The target was a class I SAM-dependent methyltransferase, possibly a single domain of the full protein. The site lay across several of its helices and the neighbouring loops, where nonpolar patches were bordered by charged side chains.

Target sequence: MAEFSDQRLVAIYEAVNAYRPGTQPAFYVGLAAELGARSIIDLGCGTGLITRELARLGYDVVGVDPSSEMLEVARRQPDGDRVRWIHGDASQLEPRIADLAIMSGHVAQFFLTDEDWRSALLVLHRALKPGGCLAFESRNPEARDWESWTASAVVTAGGVDTWTTLDDFSDDVASCTNHYRFSATGEVLTSSVQLRFRSPTELTDSLAGAGFTVERMYGDWDRGPIGRTGPELVVVAVSSPAHG

The starting design was a helical minibinder of 93 residues: MSKLEKFIKMLEEAAEDLEEKKEKIKKKKENGEEVDEQDKKDYDEAAFEFMRKIYALQFVLGDKIAEGMGEGDKELIKYAEKVLEKEIKKAME

Computed backbone of the complex, before any changes:
């Protein structure tokens, strides 16, 4: 009895004391609370870092990812049993089930073509309740982040050196190679990825075409304005059911 | 009423509701009464709403700080921070 209450209040206390304003996780948690959301879709959830945190806090969360390998890991992590995990895409969800949909971790940039992007937006619009919100971040093309993707920008953690190199940038798509070097063996693995960059105007127009109105757009996690050198486009859009 | 004032009031209301649910369970235990599933559900909902209002107020404060601060804003921000601290401490008792 009191144990259930104590556990929830302990979770609140821990989260408040770990709260780090100006970070990506803090933004999505705060936004969900500000909106009064209860049901949340996390599209492209991966191993469910933010998905599981939202579930731990008491939200009703669905995590959607195309990688069965990522979801197998997600299910085994703390609070993974509190989330409905879906291998696939959001079209597998019933309509009007969520107050908020998020795409955290630059997931929007994986939709390379305008057709794929439009299709994703329409699927999310269908899954959102009338007046529901979509929030996501995409890299600001004006910051030209791809120019800093070189072998000299190595990050070392947990016995692994990682870096990204740019192979090509054309038609607003960066083609990149991720590198993973294992200290124990010296083995290097690589993976290829492509990332589409869209301007604030492209994001606003495409969202409008799918029935969303952009309500807020920030240049970084501190919620400052969009600038030429700001690294992000952090978008909050409202589903507009009256547009029928 | 400003957005910040609105969210302060919403937190205060959620905290009052949570305290009410805690007192109901406490009195049942003191009287030897059984705490039923509806009592647990009511408490869990109040705790969830309280948690949301804490995060919401913190988020709205962050927006206000990002917009810049005037003299009147400084006093309201300090008040919001005091309310946050007070309500969290009271809920943990």
């Amino acid at each position: 009895m009191a144990e259930f209450s104590d556990q929830r209040l302990v979770a609140i206390y821990e989260a408040v004391n770990a709260y780090r304003p100006g970070t990506q996780p803090a933004f999505y948690v705060g936004l969900a609370a500000e909106l009064g959301a209860r049901s949340i879709i996390d599209l492209g959830c991966g191993t469910g870092l933010i998905t599981r945190e939202l579930a731990r806090l008491g939200y009703d969360v669905v995590g959607v990812d195309p990688s069965s390998e990522m979801l197998e890991v997600a299910r085994r992590q703390p609070d993974g049993d509190r989330v409905r995990w879906i291998h696939g895409d959001a079209s597998q969800l019933e309509p009007r089930i969520a107050d908020l949909a998020i795409m955290s971790g630059h997931v929007a940039q994986f939709f390379l073509t305008d057709e794929d992007w439009r299709s994703a937006l329409l699927v999310l619009h269908r899954a959102l309740k009338p007046g529901g919100c979509l929030a996501f971040e995409s890299r600001n093309p004006e910051a030209r982040d791809w120019e800093s993707w070189t072998a000299s920008a190595v990050v070392t953690a947990g016995g692994v050196d990682t870096w990204t190199t740019l192979d090509d940038f054309s038609d607003d798509v960066a083609s990149c190679t991720n590198h993973y070097r294992f200290s124990a063996t010296g083995e290097v693995l690589t993976s290829s990825v492509q990332l589409r960059f869209r301007s604030p105007t492209e994001l606003t127009d495409s969202l409008a075409g799918a029935g969303f109105t952009v309500e807020r757009m920030y240049g970084d996690w501190d919620r400052g304005p969009i600038g030429r050198t700001g690294p992000e486009l952090v978008v909050v859009a409202v589903s507009s059911p009256a547009h029928g | 009423m400003s957005k910040l004032e609105k969210f302060i009031k919403m937190l205060e209301e959620a905290a009052e509701d949570l305290e009410e649910k805690k007192e109901k369970i406490k009195k049942k235990k003191e009287n030897g009464e059984e705490v039923d599933e509806q009592d647990k559900k009511d408490y869990d909902e109040a705790a969830f709403e309280f948690m949301r209002k804490i995060y919401a107020l913190q988020f709205v404060l962050g927006d206000k700080i990002a917009e810049g601060m005037g003299e009147g804003d400084k006093e309201l921000i300090k008040y919001a921070e005091k309310v946050l601290e007070k309500e969290i401490k009271k809920a943990m008792e």

All structures and effects described here came from prediction, not measurement, and real binding may differ. The binder's second helix supplied most of the starting interface. Each round edited the incumbent, the best design so far, and was judged against it.

The first round put tyrosine in place of the binder's Phe59, which rested against the target's Phe27, Gly30, Leu31, Glu34 and Arg223 and made a backbone hydrogen bond to Arg223. The variant was predicted to bind far more loosely. Tyrosine kept these contacts, although the binder's Phe7 lost touch with the target's Glu34. The added hydroxyl may have been hard to accommodate in a partly nonpolar pocket.

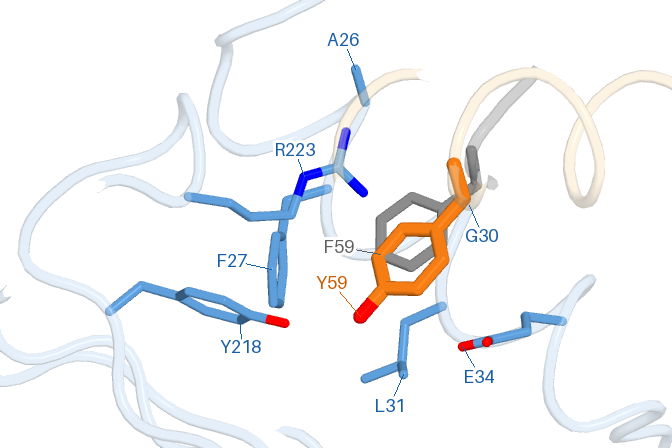
Tyrosine (orange) in place of the binder's Phe59 (gray), with the target's Phe27, Leu31, Glu34 and Arg223 among the residues in blue. In every panel, a dashed line is a polar contact in that particular model; the text follows the consensus of the predictions, so the two can differ.

The second round put glutamate in place of Lys3, which lay against the target's Glu34 in a salt bridge, near Arg216. The prediction was a regression from the incumbent. Glu3 now brought a negative charge close to Glu34, and the binder's Phe7 again lost its contact. Exchanging attraction for repulsion was the likely cost.

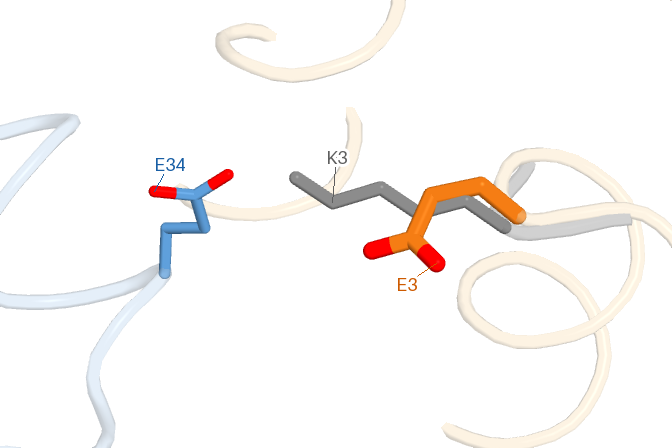
Glutamate in place of the binder's Lys3, with the target's Glu34.

Next came histidine in place of Phe59, the ring lodged by the target's Phe27 and Leu31. This variant was expected to associate far less readily. Histidine touched the same residues and hydrogen-bonded to the target's Glu34 and Arg223, but these bonds apparently could not compensate for a smaller, more polar ring.

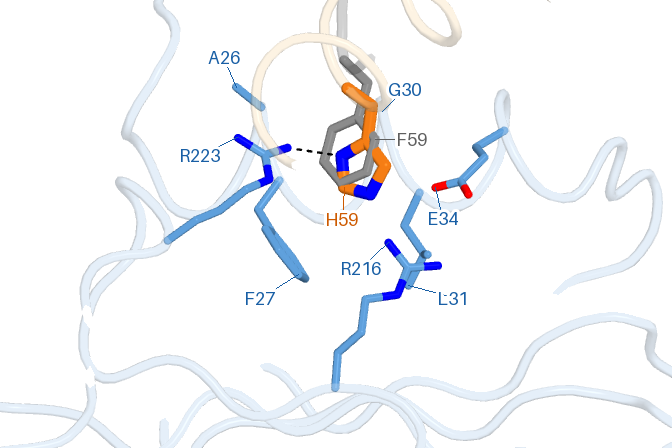
Histidine in place of the binder's Phe59, among the target's Phe27, Leu31, Glu34 and Arg223.

Methionine was then tried in place of Phe59, in the same pocket. It produced a large loss in predicted binding, and the binder could no longer be placed reliably on the target. Methionine is nonpolar but flexible, so the result suggested that the flat, rigid shape of phenylalanine mattered too.

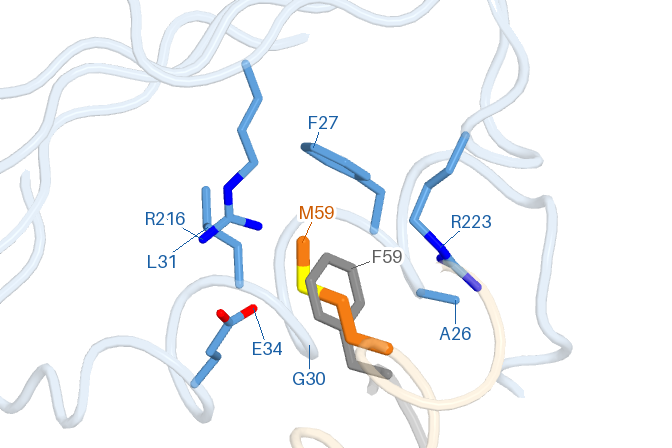
Methionine in place of the binder's Phe59, with the target's Phe27, Gly30 and Leu31.

The fifth round put glutamine in place of Phe59, again at the contact running from the target's Phe27 to Arg223. Binding was predicted to be much looser, and no dependable arrangement of the complex emerged. Glutamine offered neither a ring nor a nonpolar tip, and the replacements together implied that this pocket preferred both.

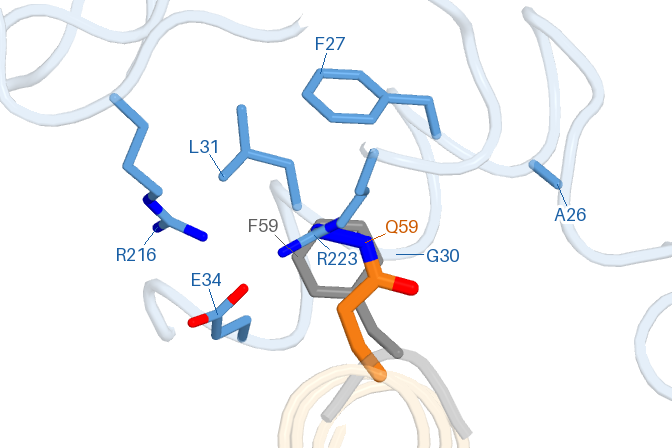
Glutamine in place of the binder's Phe59, with the target's Phe27, Leu31 and Glu34.

The sixth round put tryptophan in place of Ala56, whose methyl group met the target's Ala33. The variant was modelled as binding far more loosely, with its position on the target uncertain. Alanine facing alanine lets helices approach closely, and the indole probably had no room between them.

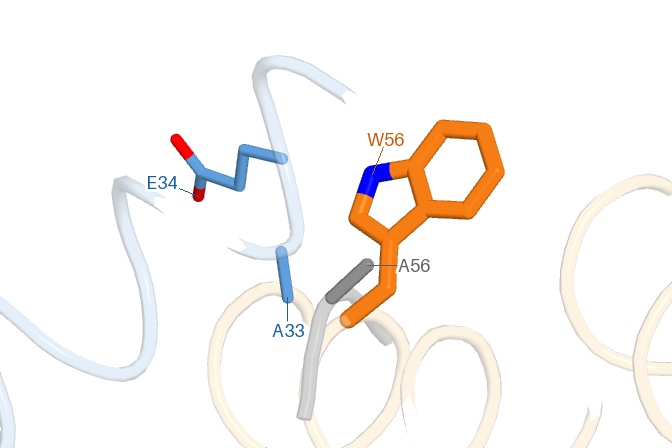
Tryptophan in place of the binder's Ala56, with the target's Ala33 and Glu34.

The following edit was histidine in place of Arg52. The arginine hydrogen-bonded to the backbone of the target's Gly36 and Ala37 and lay against its Gly36 and Tyr59, close to the like charge of Arg38. The computed outcome was a regression. Histidine still touched the target's Tyr59, and it hydrogen-bonded to that residue and to the Leu57 backbone. The shorter side chain seemingly could not match arginine's reach toward the original partners.

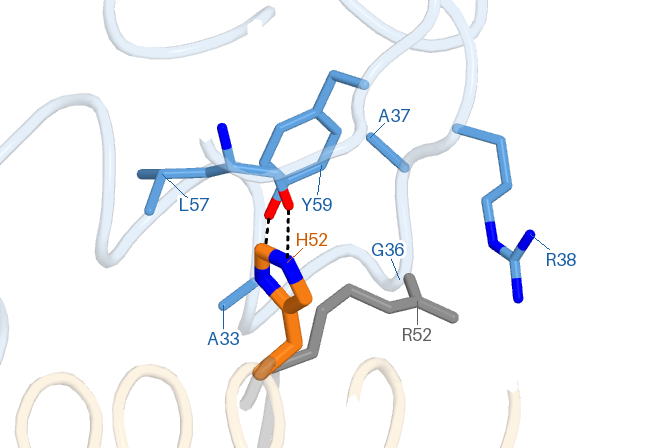
Histidine in place of the binder's Arg52, with the target's Gly36, Ala37, Leu57 and Tyr59.

The eighth round put tyrosine in place of Glu45, which formed a salt bridge with the target's Arg38. The variant was predicted to associate much less readily. Tyrosine found no lasting partner on the target, so the edit appeared to surrender a charge pair for nothing, though that alone might not explain so large a drop.

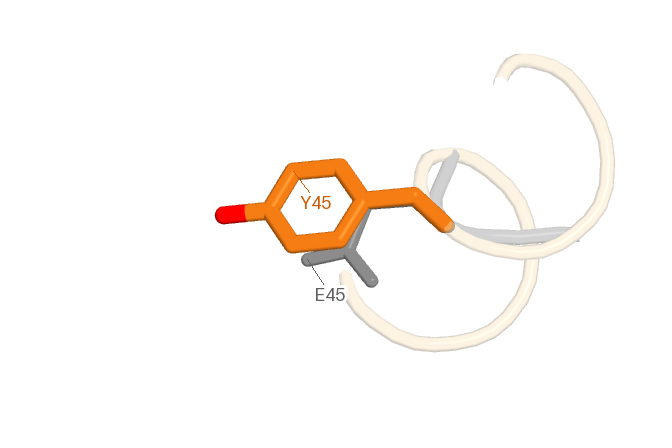
Tyrosine in place of the binder's Glu45, with the old binder laid onto the new pose and no target residue near enough to draw.

The ninth round put arginine in place of Phe48, which leaned on the target's Arg38, Gly58 and Tyr59. This produced a gain in predicted binding, and the variant became the incumbent. Arg48 lay along the target's Leu57 and hydrogen-bonded to the backbone of Arg56, despite the positive charges of Arg8 and Arg82 nearby. The binder's Arg52 also gained a bond to the Leu57 backbone.

Meanwhile the binder's Tyr43 left the target's Ser5, and its Glu45 and Glu49 gave up their salt bridges with the target's Arg38. Those bridges were therefore dispensable in this arrangement. The gain plausibly came from settling around Leu57, since arginine offers both a nonpolar stem for packing and hydrogen bond donors for backbone carbonyls.

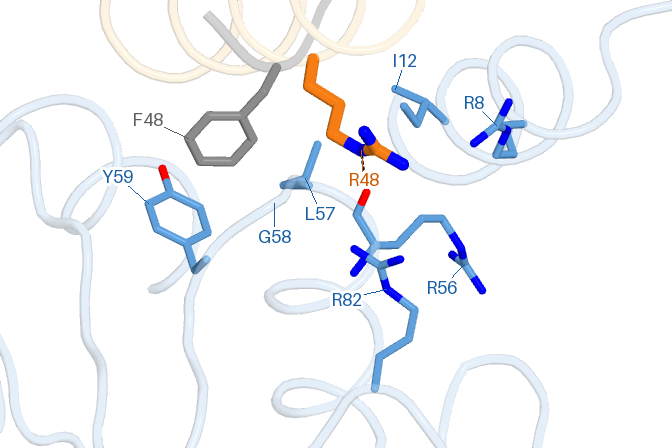
Arginine in place of the binder's Phe48, with the target's Arg8, Arg56, Leu57 and Arg82.

With Arg48 carried forward, the tenth round put histidine in place of Tyr55. The tyrosine now touched the target's Tyr19, Val29 and Leu57 and hydrogen-bonded to the Ala15 backbone. Predicted binding was practically indistinguishable from the incumbent's. The binder shifted, its Met92 left the target's Tyr13, and histidine kept only Val29 and Leu57. Covering those nonpolar residues may have been sufficient.

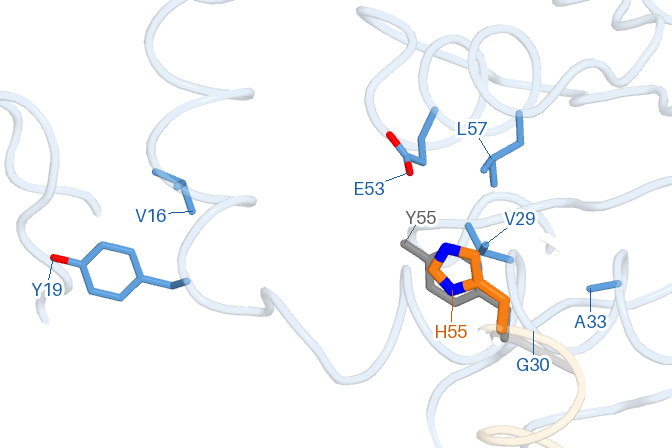
Histidine in place of the binder's Tyr55, with the target's Tyr19, Val29 and Leu57.

Phenylalanine was next tried in place of Met92, on the third helix, where methionine touched the target's Tyr13. The variant was expected to bind about as tightly as the incumbent. The ring reached the target's Val10 as well as Tyr13, while the binder's Tyr55 lost its bond to the Ala15 backbone. Extra packing at this edge apparently brought no net benefit.

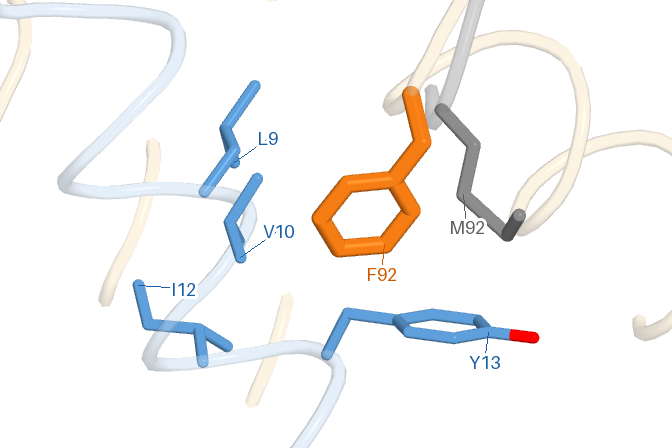
Phenylalanine in place of the binder's Met92, with the target's Val10 and Tyr13.

The twelfth round put phenylalanine in place of Tyr55, removing the hydroxyl from the ring that bonded to the target's Ala15 and touched Tyr19, Val29 and Leu57. The prediction showed essentially no change. Phenylalanine packed against all of these, and the binder's Lys40 picked up the target's Phe4. As with histidine, the hydrogen bond seemed optional when a ring covered Val29 and Leu57.

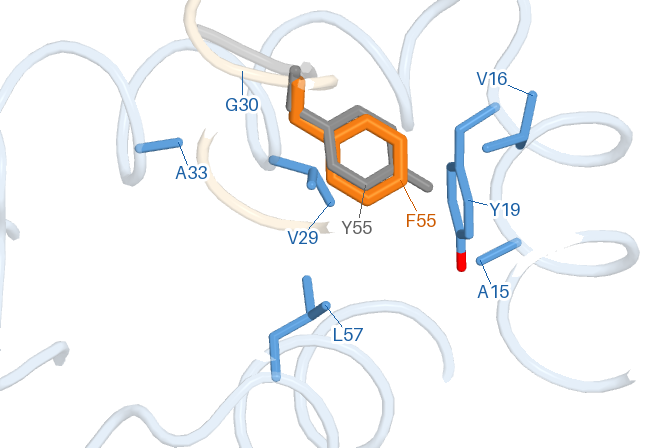
Phenylalanine in place of the binder's Tyr55, with the target's Ala15, Tyr19, Val29 and Leu57.

The thirteenth round put phenylalanine in place of Ala56, opposite the target's Ala33. The variant was computed to associate far less readily, and no trustworthy binding arrangement was found. Like tryptophan before it, the ring was probably too bulky for the gap.

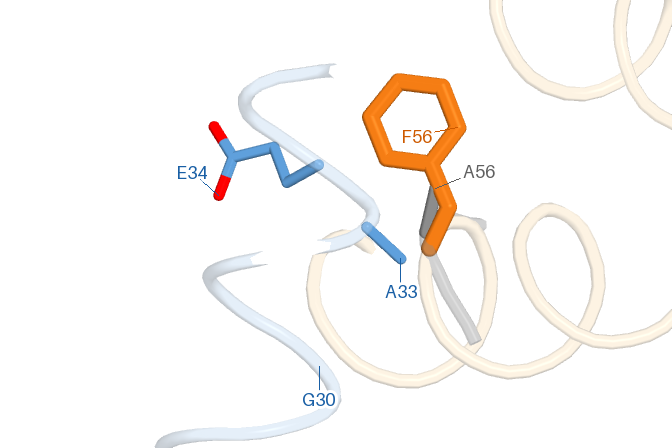
Phenylalanine in place of the binder's Ala56, with the target's Gly30, Ala33 and Glu34.

Then came proline in place of Arg52, which in the incumbent bonded to the target's Leu57 backbone and touched its Tyr59. The edit produced a large predicted loss, leaving the binder's placement unresolved. Proline has no hydrogen bond donor and tends to kink helices, so it may have both removed an anchor and distorted the main binding helix.

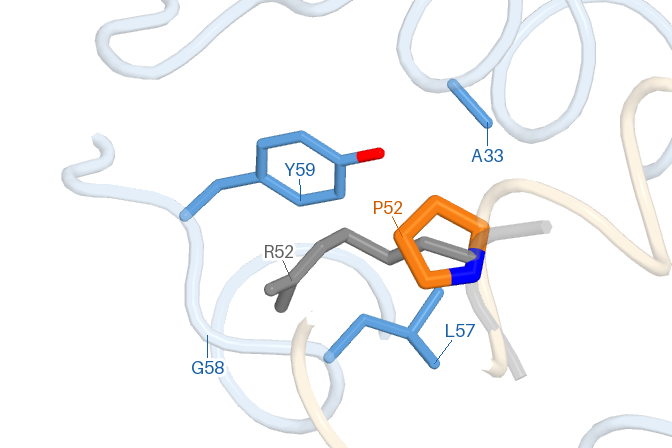
Proline in place of the binder's Arg52, laid onto the earlier design's pose, with the target's Leu57 and Tyr59.

The fifteenth round put leucine in place of Gly62, which only grazed the target's Arg223. Binding was predicted to be tighter, and this variant became the incumbent. Leucine packed against the target's Pro21 and Arg223, and the binder's Gln58 also came to touch Pro21. The side chain probably filled vacant space between these loop residues, and leucine's greater helix propensity may have helped.

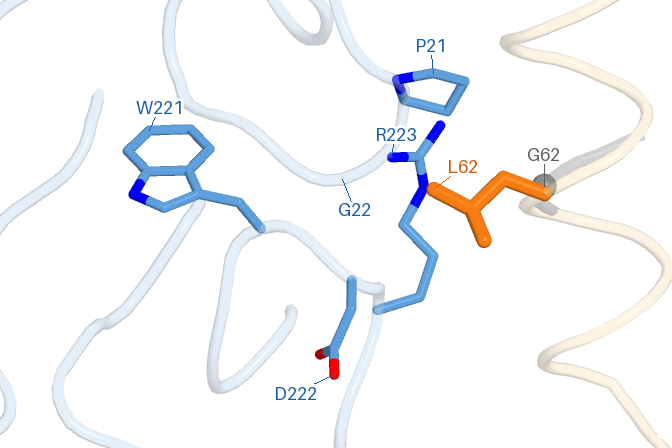
Leucine in place of the binder's Gly62, with the target's Pro21, Trp221 and Arg223.

On the design carrying Arg48 and Leu62, the next edit was isoleucine in place of Ala66, which also touched the target's Arg223. This variant was modelled as binding more loosely. Isoleucine found no additional partner, and the binder's Gln58 lost the target's Pro21. The branched side chain may have nudged the helix away from its seat.

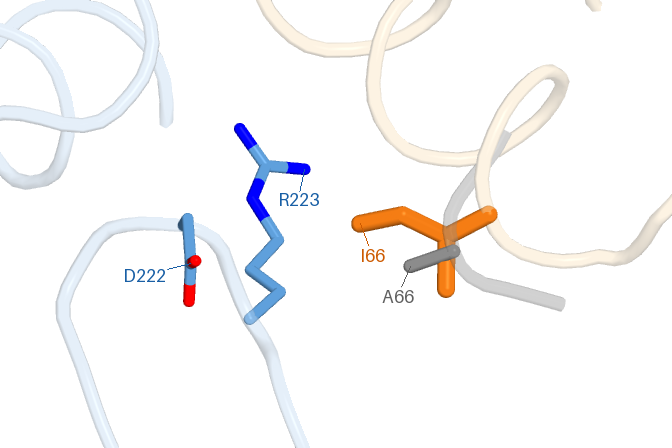
Isoleucine in place of the binder's Ala66, with the target's Asp222 and Arg223.

The seventeenth round put leucine in place of Ile88, by then in only faint contact with the target's Val16. The prediction was little changed from the incumbent. Leucine packed on Val16, but the binder's Tyr55 lost its packing on the target's Ala15, and the differences may have cancelled.

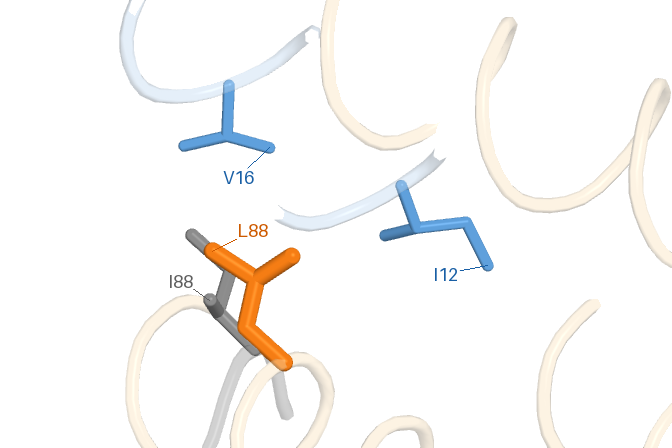
Leucine in place of the binder's Ile88, with the target's Ile12 and Val16.

The eighteenth round put tryptophan in place of Tyr43, which now rested on the target's Arg8. The variant was expected to associate about as readily as the incumbent. Tryptophan kept Arg8 and added the target's Leu9, but a larger ring at this margin seemed to contribute little.

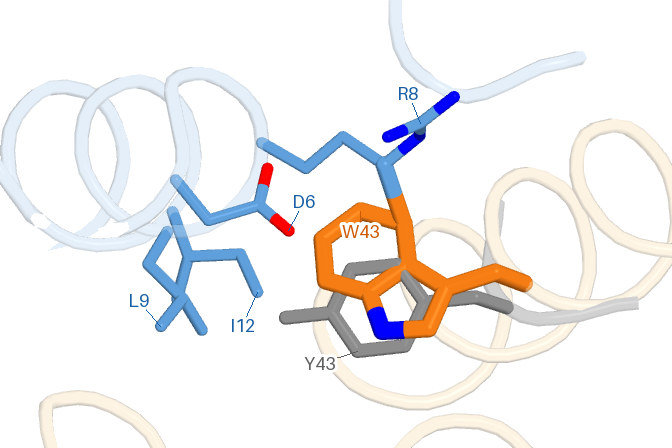
Tryptophan in place of the binder's Tyr43, with the target's Arg8 and Leu9.

The best design overall was thus that of the fifteenth round, with arginine in place of Phe48 and leucine in place of Gly62. Its interface was modelled with confidence, and it was predicted to bind far better than the starting design.

Final sequence: MSKLEKFIKMLEEAAEDLEEKKEKIKKKKENGEEVDEQDKKDYDEAAREFMRKIYALQFVLLDKIAEGMGEGDKELIKYAEKVLEKEIKKAME

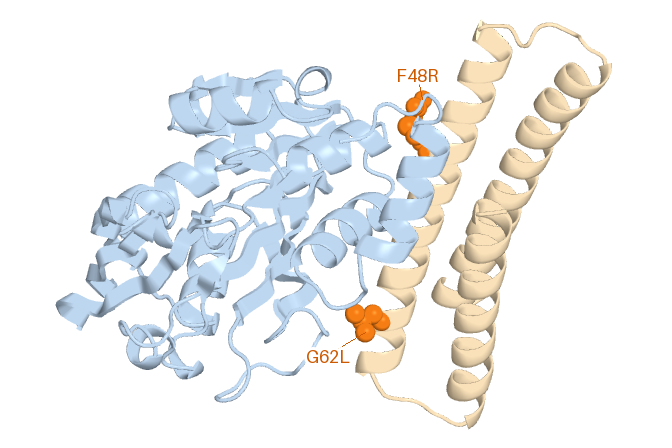
The whole final complex, with the target in pale blue, the binder in pale orange and the side chains that differ from the start as orange spheres.

The predictions favoured an interface carried by the binder's second helix. They preferred phenylalanine at 59 against the target's Phe27 and Leu31, small alanine at 56 opposite Ala33, and leucine at 62 against Pro21 and Arg223. Arginines at binder positions 48 and 52 suited the surface and backbone around the target's Leu57, and lysine at 3 suited its Glu34. The final model also paired the binder's Asp44 with the target's Arg8, and its Asp63 with Arg216 and Arg223, though neither aspartate was tested.

Binder position 55 accepted each ring tried, and the nonpolar substitutions at 43, 88 and 92 made little predicted difference. The predictions argued against polar or flexible replacements at 59, bulky rings at 56, histidine or proline at 52, isoleucine at 66, a negative charge at 3 and, at least in the starting design, tyrosine at 45.